# Designing a minibinder for a RelE/ParE family protein

The target is a plasmid stabilization system protein of the RelE/ParE family, from Capnocytophaga.

Target sequence: MEIIWSKGAIRSLNATLKYWIKHNKSDAYSKKLYKMVSDELSNLSEKIESKVLVPFFEPDKILIDKKYSIFYKVNWENNELLIVRFWDNRRNPANLKLKIKEL

Starting binder sequence: SYRRRMRRIVKRRVRRLKGGPLSKEMDSVVDDLIDVMNDVKDGELSPEEGLEELKKIAGKIKKLKNPKEKRIAEDIHKEAAELLEAQ

The predicted pose of the binder on its target:
Amino acid sequence: MEIIWSKGAIRSLNATLKYWIKHNKSDAYSKKLYKMVSDELSNLSEKIESKVLVPFFEPDKILIDKKYSIFYKVNWENNELLIVRFWDNRRNPANLKLKIKEL
Amino acid sequence: SYRRRMRRIVKRRVRRLKGGPLSKEMDSVVDDLIDVMNDVKDGELSPEEGLEELKKIAGKIKKLKNPKEKRIAEDIHKEAAELLEAQ
Repeated sequence: MEIIWSKGAIRSLNATLKYWIKHNKSDAYSKKLYKMVSDELSNLSEKIESKVLVPFFEPDKILIDKKYSIFYKVNWENNELLIVRFWDNRRNPANLKLKIKEL
Repeated sequence: SYRRRMRRIVKRRVRRLKGGPLSKEMDSVVDDLIDVMNDVKDGELSPEEGLEELKKIAGKIKKLKNPKEKRIAEDIHKEAAELLEAQ
């Protein structure tokens, strides 16, 4: 199944990778995160390709390292996996707001 | 319509797994599985009622003569049960 990234999802992933390089002064975690994303999307693509009835109950999100959400859609007609959004669950204004309250 | 679109998508995927056209018996099994999934999605059946219908379809699957079609039907049946149990 072909994996297609939206421009917005690419920008979000790249921004996250750059953030961790700057924050950690090292590319070690960003390399690991990119590999986790790539491996999980490859695994997702294989699972979806083997399924027949998934169209009825659209799973459209996966979690990466419990910190990030990848939102996707499937074009069943073209056998394409569209990555719609890469999201940092902690950087969401609602998540940041809740985190501040807990501190 | 949504039900007709889903039937078309599912049958195309099954034919791809088989590598060719489906036997009449396999086509009927696939239609029965699609109908259960549509009926649960539409609220005509509860997930529990859908699982009961799947038990009836399991008997039809056991009677399939083509070994490749039978394996594919068993996999689809398992997928259907897992989806309904998640509801």

All structures here are computed, and the effect of each change is inferred from how a model rates the predicted interface, so nothing is measured.

## Around the target's F56 and F57

What does K41R do in helix 2 of the binder?

Prediction: The variant binds worse. The binder's K41 donates a hydrogen bond to the backbone of the target's F56. Arginine keeps the charge, but its larger, flat tip may suit that bond less well, and the model finds no reliable placement for the binder.

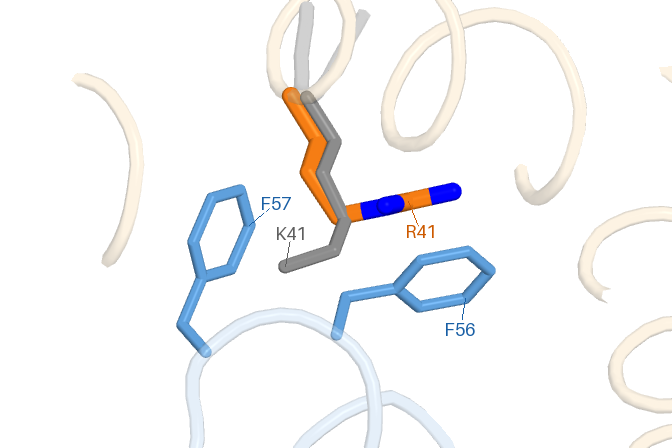
Binder change K41R near the target's F56 and F57, overlaid on the parent pose, with the old side chain gray, the new one orange and target residues blue. Throughout, dashed lines are the polar contacts of just the one model drawn; only those that persist from model to model count as bonds in the text.

How does the binder respond to M6I in helix 1?

Prediction: The modelled interaction gets much stronger. M6 lies against the target's P55 and F56, whereas I6 meets F56 and F57. A stiffer, branched side chain may sit better against these rings. The binder's I9 also reaches the target's F56, and R12 forms a salt bridge with the target's E77, although V10 and V14 loosen their hold on its V52. This variant becomes the parent sequence.

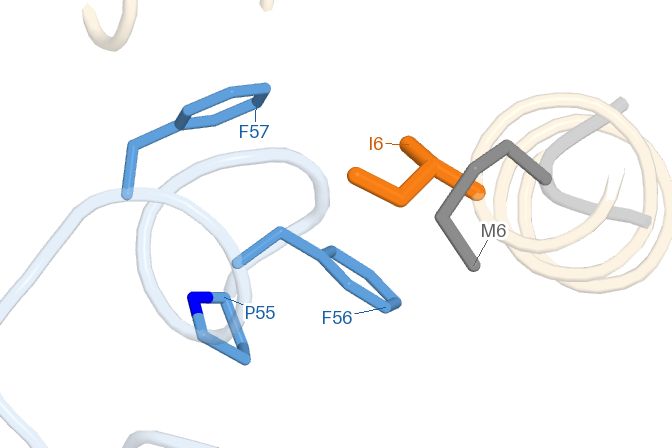
M6I beside the target's P55, F56 and F57.

## The target's V52 and L53

What follows from V14F + I76H + A80G?

Prediction: The variant is far less likely to bind. In helix 1, F14 makes fuller contact with the target's V52 than valine does. In helix 4, however, the more polar H76 keeps the target's V52 but loses L53, which G80, like alanine, only grazes. Poorer cover of L53 or a helix loosened by glycine could be responsible.

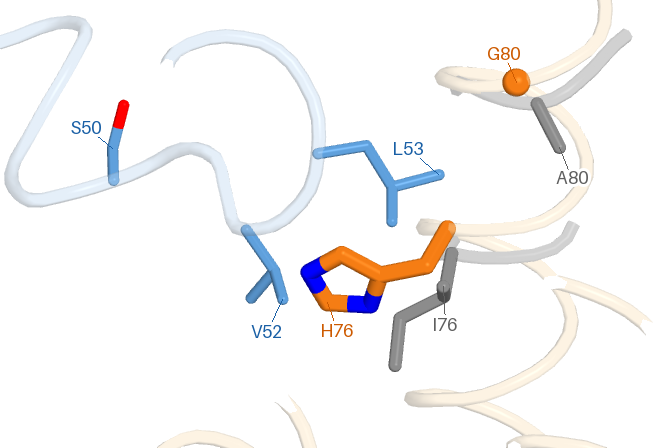
I76H and A80G with the target's S50, V52 and L53.

And I76V on its own?

Prediction: This is very damaging, leaving no dependable model of the complex. The binder's I76 rests on the target's V52 and L53. Valine is just one carbon smaller, which suggests that this hydrophobic patch needs the full reach of isoleucine.

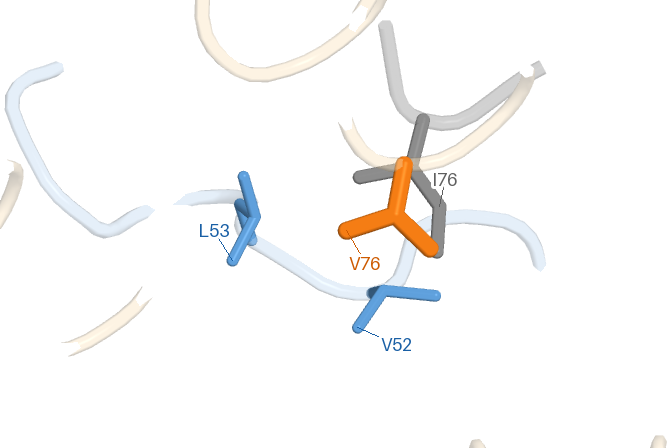
I76V next to the target's V52 and L53.

How does Y2F + V10A + M37N fare?

Prediction: It binds much worse, and the binder shifts. V10 in helix 1 covers the target's L53 and F56, but alanine only brushes V52. In helix 2, the polar N37 meets the target's L53, where methionine meets F57. Binder position 2 has no lasting contact either way, so thinner hydrophobic cover from positions 10 and 37 is a plausible cause.

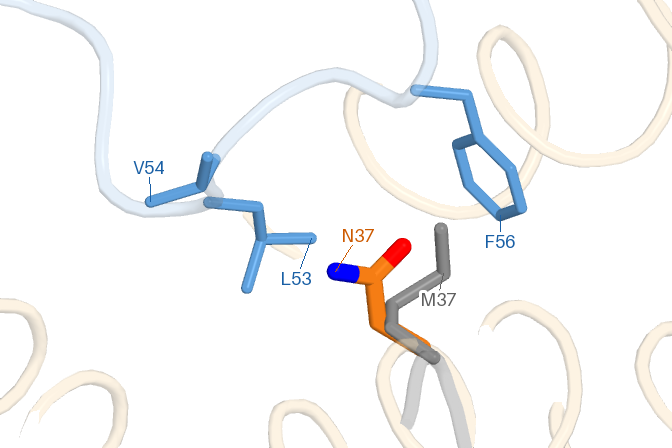
M37N with the target's L53, V54 and F56, the parent binder overlaid on the new pose.

What about Y2F + A80I + L83R?

Prediction: The modelled interaction gets much weaker. F2 again stays clear of the target. In helix 4, I80 improves contact with the target's L53, but R83 gives up leucine's contacts with L53 and V54, keeping F57 and hydrogen bonding to its backbone. The binder's R12 also loses its salt bridge. A charge may be a poor substitute for leucine on this greasy surface, though no change is isolated.

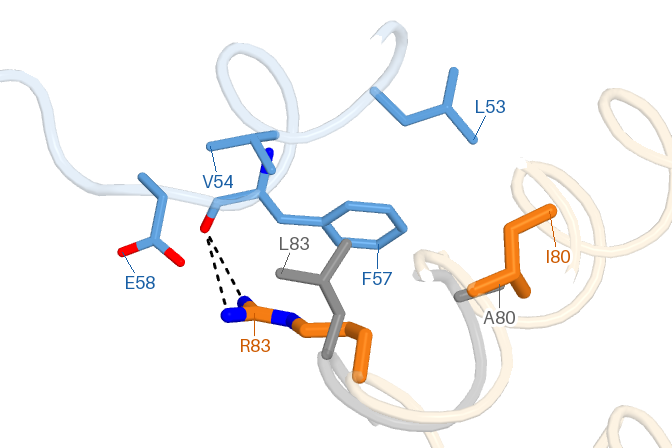
L83R and A80I near the target's L53, V54, F57 and E58.

## The tip of helix 1

What is the effect of Y2R?

Prediction: Binding is less likely. Neither residue touches the target consistently. Contacts are reshuffled nearby, with the binder's I6 leaving the target's F57 and I9 leaving F56, while M37 and N38 move onto F56. Any effect seems indirect, and the contacts do not explain it well.

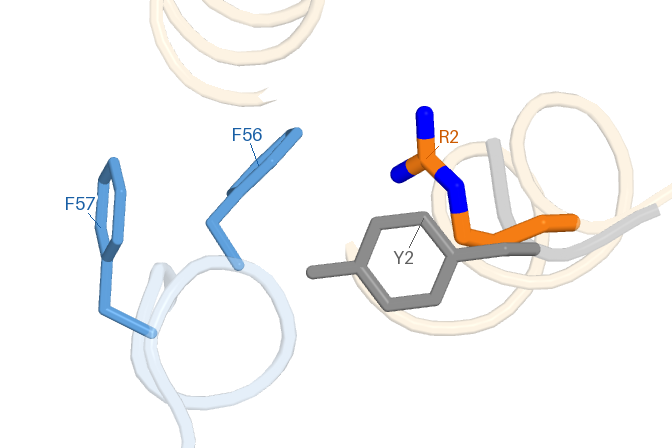
Y2R with the target's F56 and F57.

## Along the target's K51 to F57

What happens with E79D in helix 4?

Prediction: The change is strongly damaging, and the binder's position becomes uncertain. Its E79 lies along the target's K51 and V52 and accepts hydrogen bonds from the backbone of V52, L53 and V54. Aspartate has the same charge but is shorter, so in this parent it probably cannot reach that backbone.

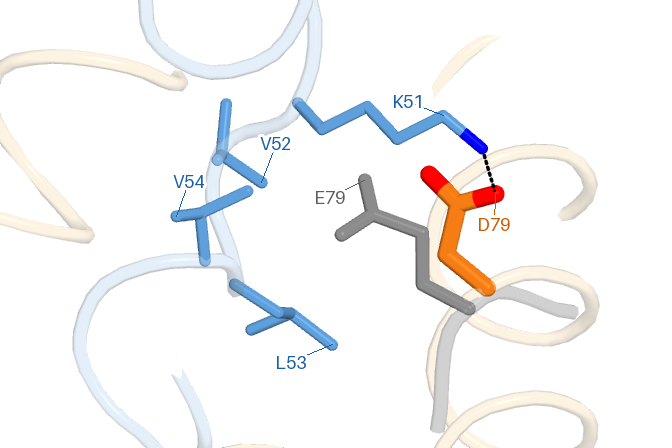
E79D beside the target's K51, V52, L53 and V54.

How does helix 1 take I6V + V10N + R12E?

Prediction: The variant binds far worse, with no trustworthy docking. V6 trims the side chain facing the target's F56 and F57, N10 puts a polar amide against its L53 and F56, and E12 turns the salt bridge with its E77 into a likely repulsion. Any of these could contribute.

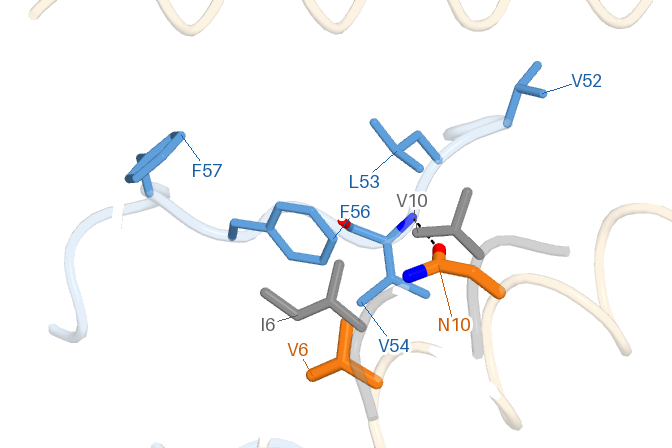
V10N and I6V along the target's V52, L53, V54, F56 and F57.

What comes of R8F + M37K + E79D?

Prediction: Binding becomes far less likely, and the model cannot settle on a complex. The binder's R8 has no regular target partner, while K37 brings a charge to where methionine touches the target's F57. E79D is very damaging alone in this parent, so little can be learned about the other changes.

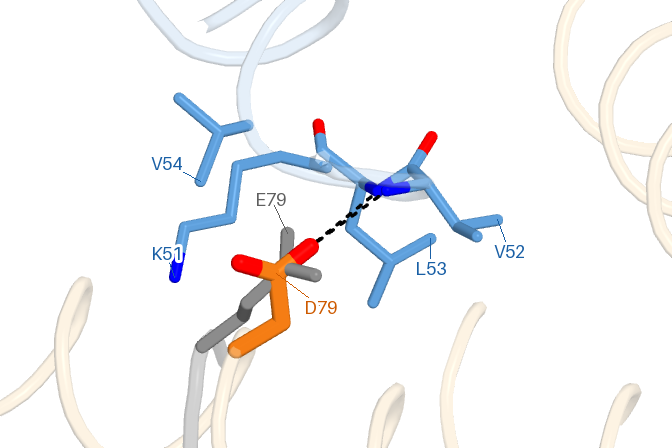
E79D with the target's K51 to V54.

What does R13K + E79I + L83I do?

Prediction: The modelled interaction is much weaker, with no reliable arrangement. The binder's R13 hydrogen bonds to the backbone of the target's I48, E49 and K51 and leans on its W76, a spread that lysine's single amino group is unlikely to match. I79 cannot make glutamate's hydrogen bonds, and I83 reshapes the side chain covering the target's L53, V54 and F57.

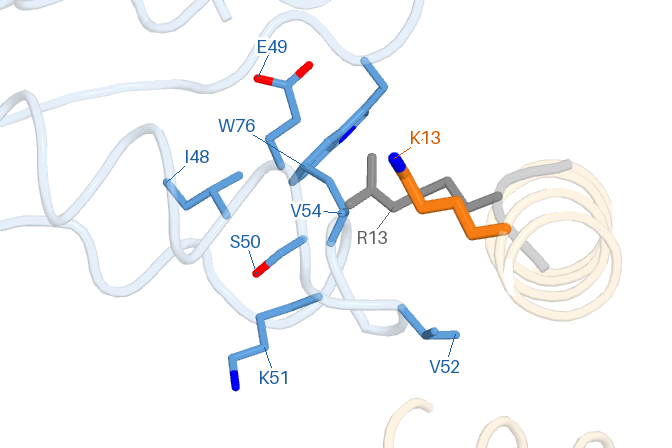
R13K among the target's I48, E49, K51 and W76.

How does I6L + E79M + L83I compare with the parent sequence?

Prediction: It binds much worse and cannot be placed with confidence. Methionine has roughly glutamate's length but no carboxylate for the target's V52 to V54 backbone. The other changes move the branch points of binder side chains that touch the target's F57. Lost hydrogen bonds and altered shape may both matter.

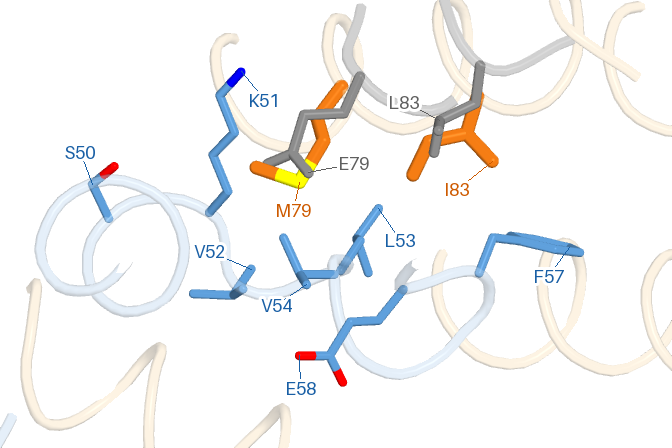
E79M and L83I along the target's K51 to F57.

## Helix 3

What about K62E?

Prediction: Binding is less likely. Binder position 62 makes no sustained target contact with either charge. Elsewhere, the binder's R12 loses its salt bridge to the target's E77 and E79 gains contact with the target's L53, but neither clearly explains the result.

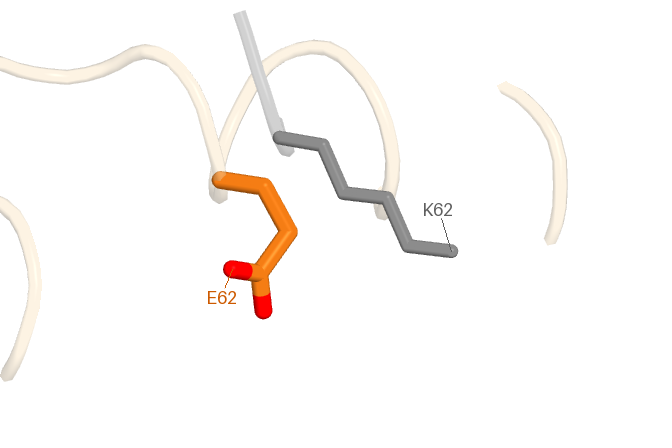
K62E, with no target residue close enough to draw.

## Helices 1 and 4

What results from I9V + V14P + E79D?

Prediction: The combination is highly damaging, and no convincing complex emerges. V9 shortens a side chain touching the target's F56 and W76, and proline at position 14, near the target's V52, probably distorts helix 1. E79D could account for the loss by itself.

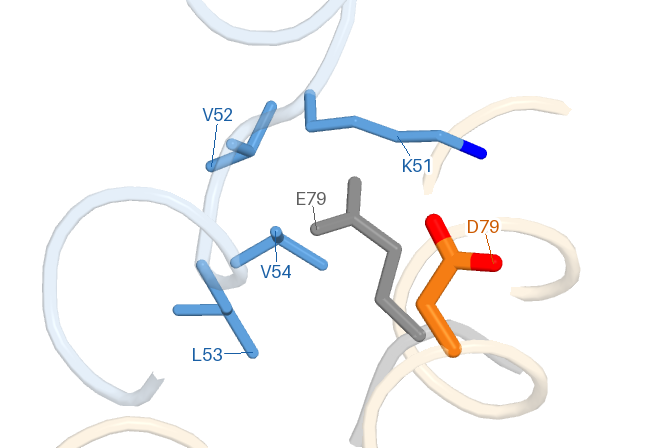
E79D near the target's K51 to V54, overlaid on the parent pose.

And I6A + D75E + E79D?

Prediction: The variant binds better, in a shifted pose. A6 sits on the target's P55, where isoleucine meets F56 and F57. D79 gives up glutamate's backbone bonds for a salt bridge with the target's K51, and E75 pairs with that lysine too, whereas D75 has no steady partner. The binder's Y2 and R5 now reach the target's W76, while R12 releases its E77.

Since E79D is damaging alone, its companions seem to permit a different fit, though their separate roles are unknown. This variant becomes the parent sequence.

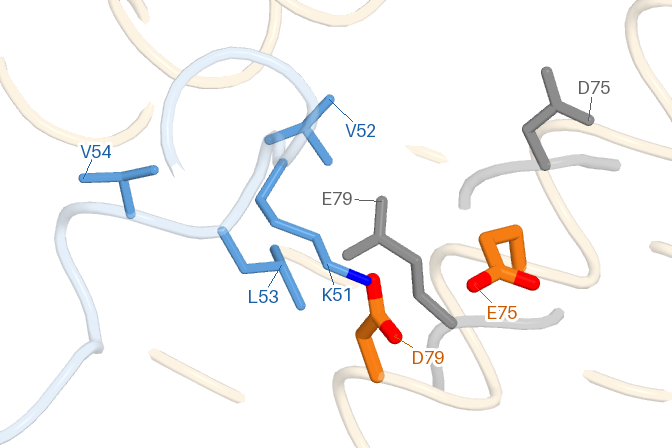
E79D and D75E with the target's K51, V52, L53 and V54.

What is the effect of A6K + R13M + L83M?

Prediction: The modelled interaction weakens sharply, leaving the pose undefined. The binder's R13 now hydrogen bonds to the target's N79 and to the backbone of I48 and K51, and forms a salt bridge with E49. Methionine can do none of this. K6 may also crowd the target's P55, and M83 alters the leucine contact with its L53 and F57.

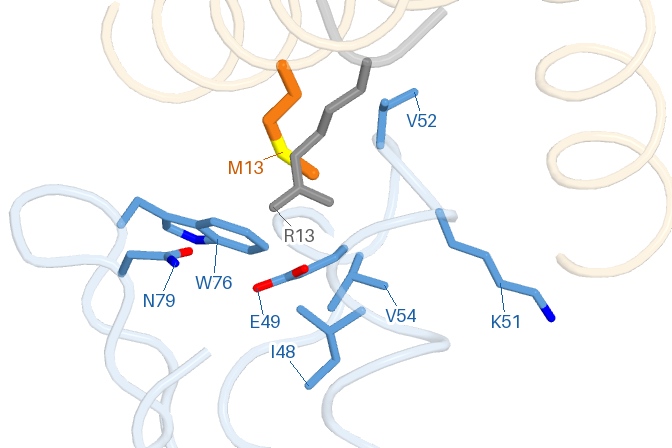
R13M among the target's I48, E49, K51, V52, V54 and N79.

## Helices 2 and 4 and the edges of the patch

How does M37W + K41Q + L83A fare?

Prediction: It is much less likely to bind, and its placement is unresolved. The binder's M37 and K41 both touch the target's F56, where tryptophan may be too bulky and glutamine too short. Alanine removes most of the side chain covering the target's L53 and F57. These effects cannot be separated.

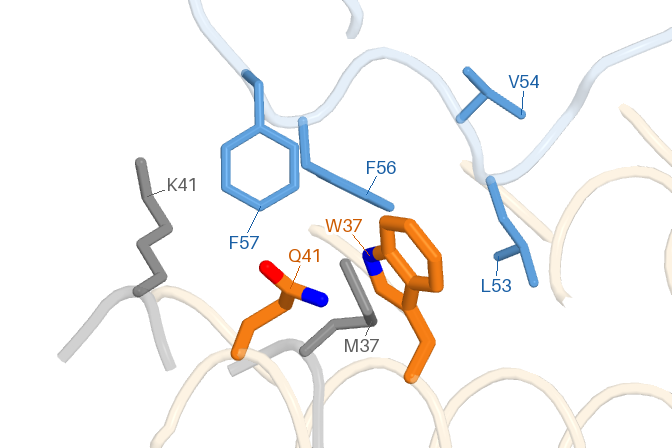
M37W and K41Q near the target's L53, V54, F56 and F57.

What follows from R16K + K41R + E75Y?

Prediction: The variant binds far worse. In helix 1, K16 loses arginine's salt bridge and backbone hydrogen bond to the target's E49, and R13 loses its own salt bridge there. Y75 trades the pairing with the target's K51 for a hydrogen bond to the S50 backbone, while R41 moves from the target's F56 to F57. The lost charge pairs are a plausible cause.

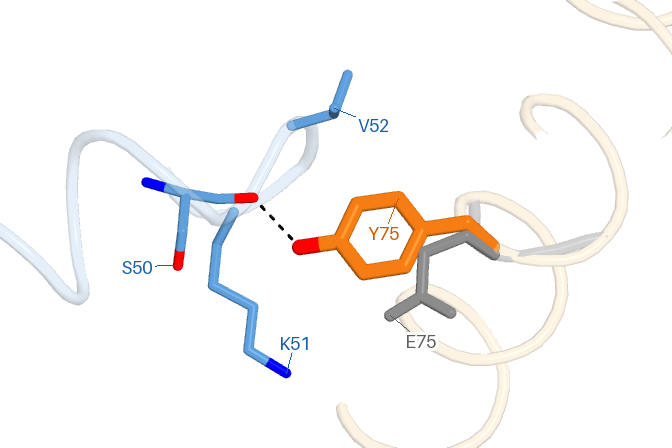
E75Y with the target's S50, K51 and V52, the parent binder overlaid on the new pose.

What does A6G + E75D + I76L do?

Prediction: It is severely damaging, with no dependable binding position. Glycine removes the methyl group touching the target's P55, aspartate may fall short of its K51, and leucine presents a different shape to its V52 and L53. Each change is modest, but together they disturb several parts of the interface.

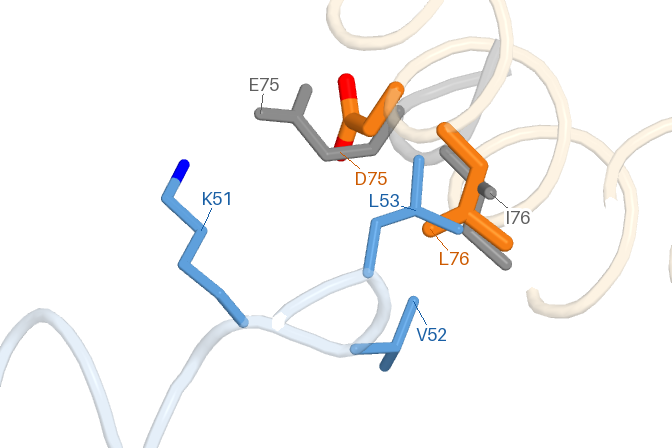
I76L and E75D near the target's K51, V52 and L53, overlaid on the parent pose.

## What the target wants from a binder

The best design carries M6A + D75E + E79D relative to the start. It is predicted to bind far better, and the model is confident of its interface.

Final binder sequence: SYRRRARRIVKRRVRRLKGGPLSKEMDSVVDDLIDVMNDVKDGELSPEEGLEELKKIAGKIKKLKNPKEKRIAEEIHKDAAELLEAQ

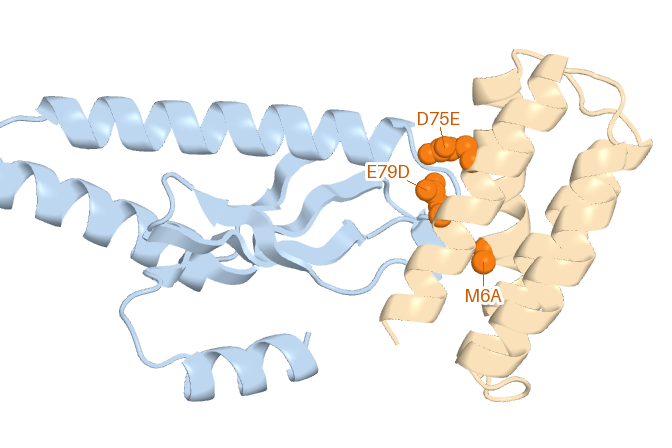
The whole final complex, with the target pale blue, the binder pale orange and side chains that differ from the start as orange spheres.

The predictions favor close hydrophobic cover of the target's V52 to F57. The binder's V10 and I76 cover V52 and L53, with V14 and L17 adding to V52. Its L83 spans L53 and F57, and M37, N38 and K41 surround F56. Its Y2 and I9 bridge the target's P55 and W76, with a small A6 against P55. The clearest evidence is for isoleucine at binder position 76, where even valine is predicted to be very damaging in the earlier pose.

Around this patch, the predictions favor complementary charges: arginines at binder positions 13 and 16 for the target's E49 and nearby backbone, R5 for its E77, and E75 with D79 for its K51. Many of these preferences rest on combined changes.

The predictions argue against polar or much smaller residues at binder positions 10, 76 and 83, against replacing R13, and against arginine at position 41. Positions 6 and 79 depend on the pose: I6 goes with a glutamate that reaches the target's backbone, and A6 with an aspartate that joins E75 at the target's K51. A change that is damaging alone can therefore belong to a combination predicted to bind better.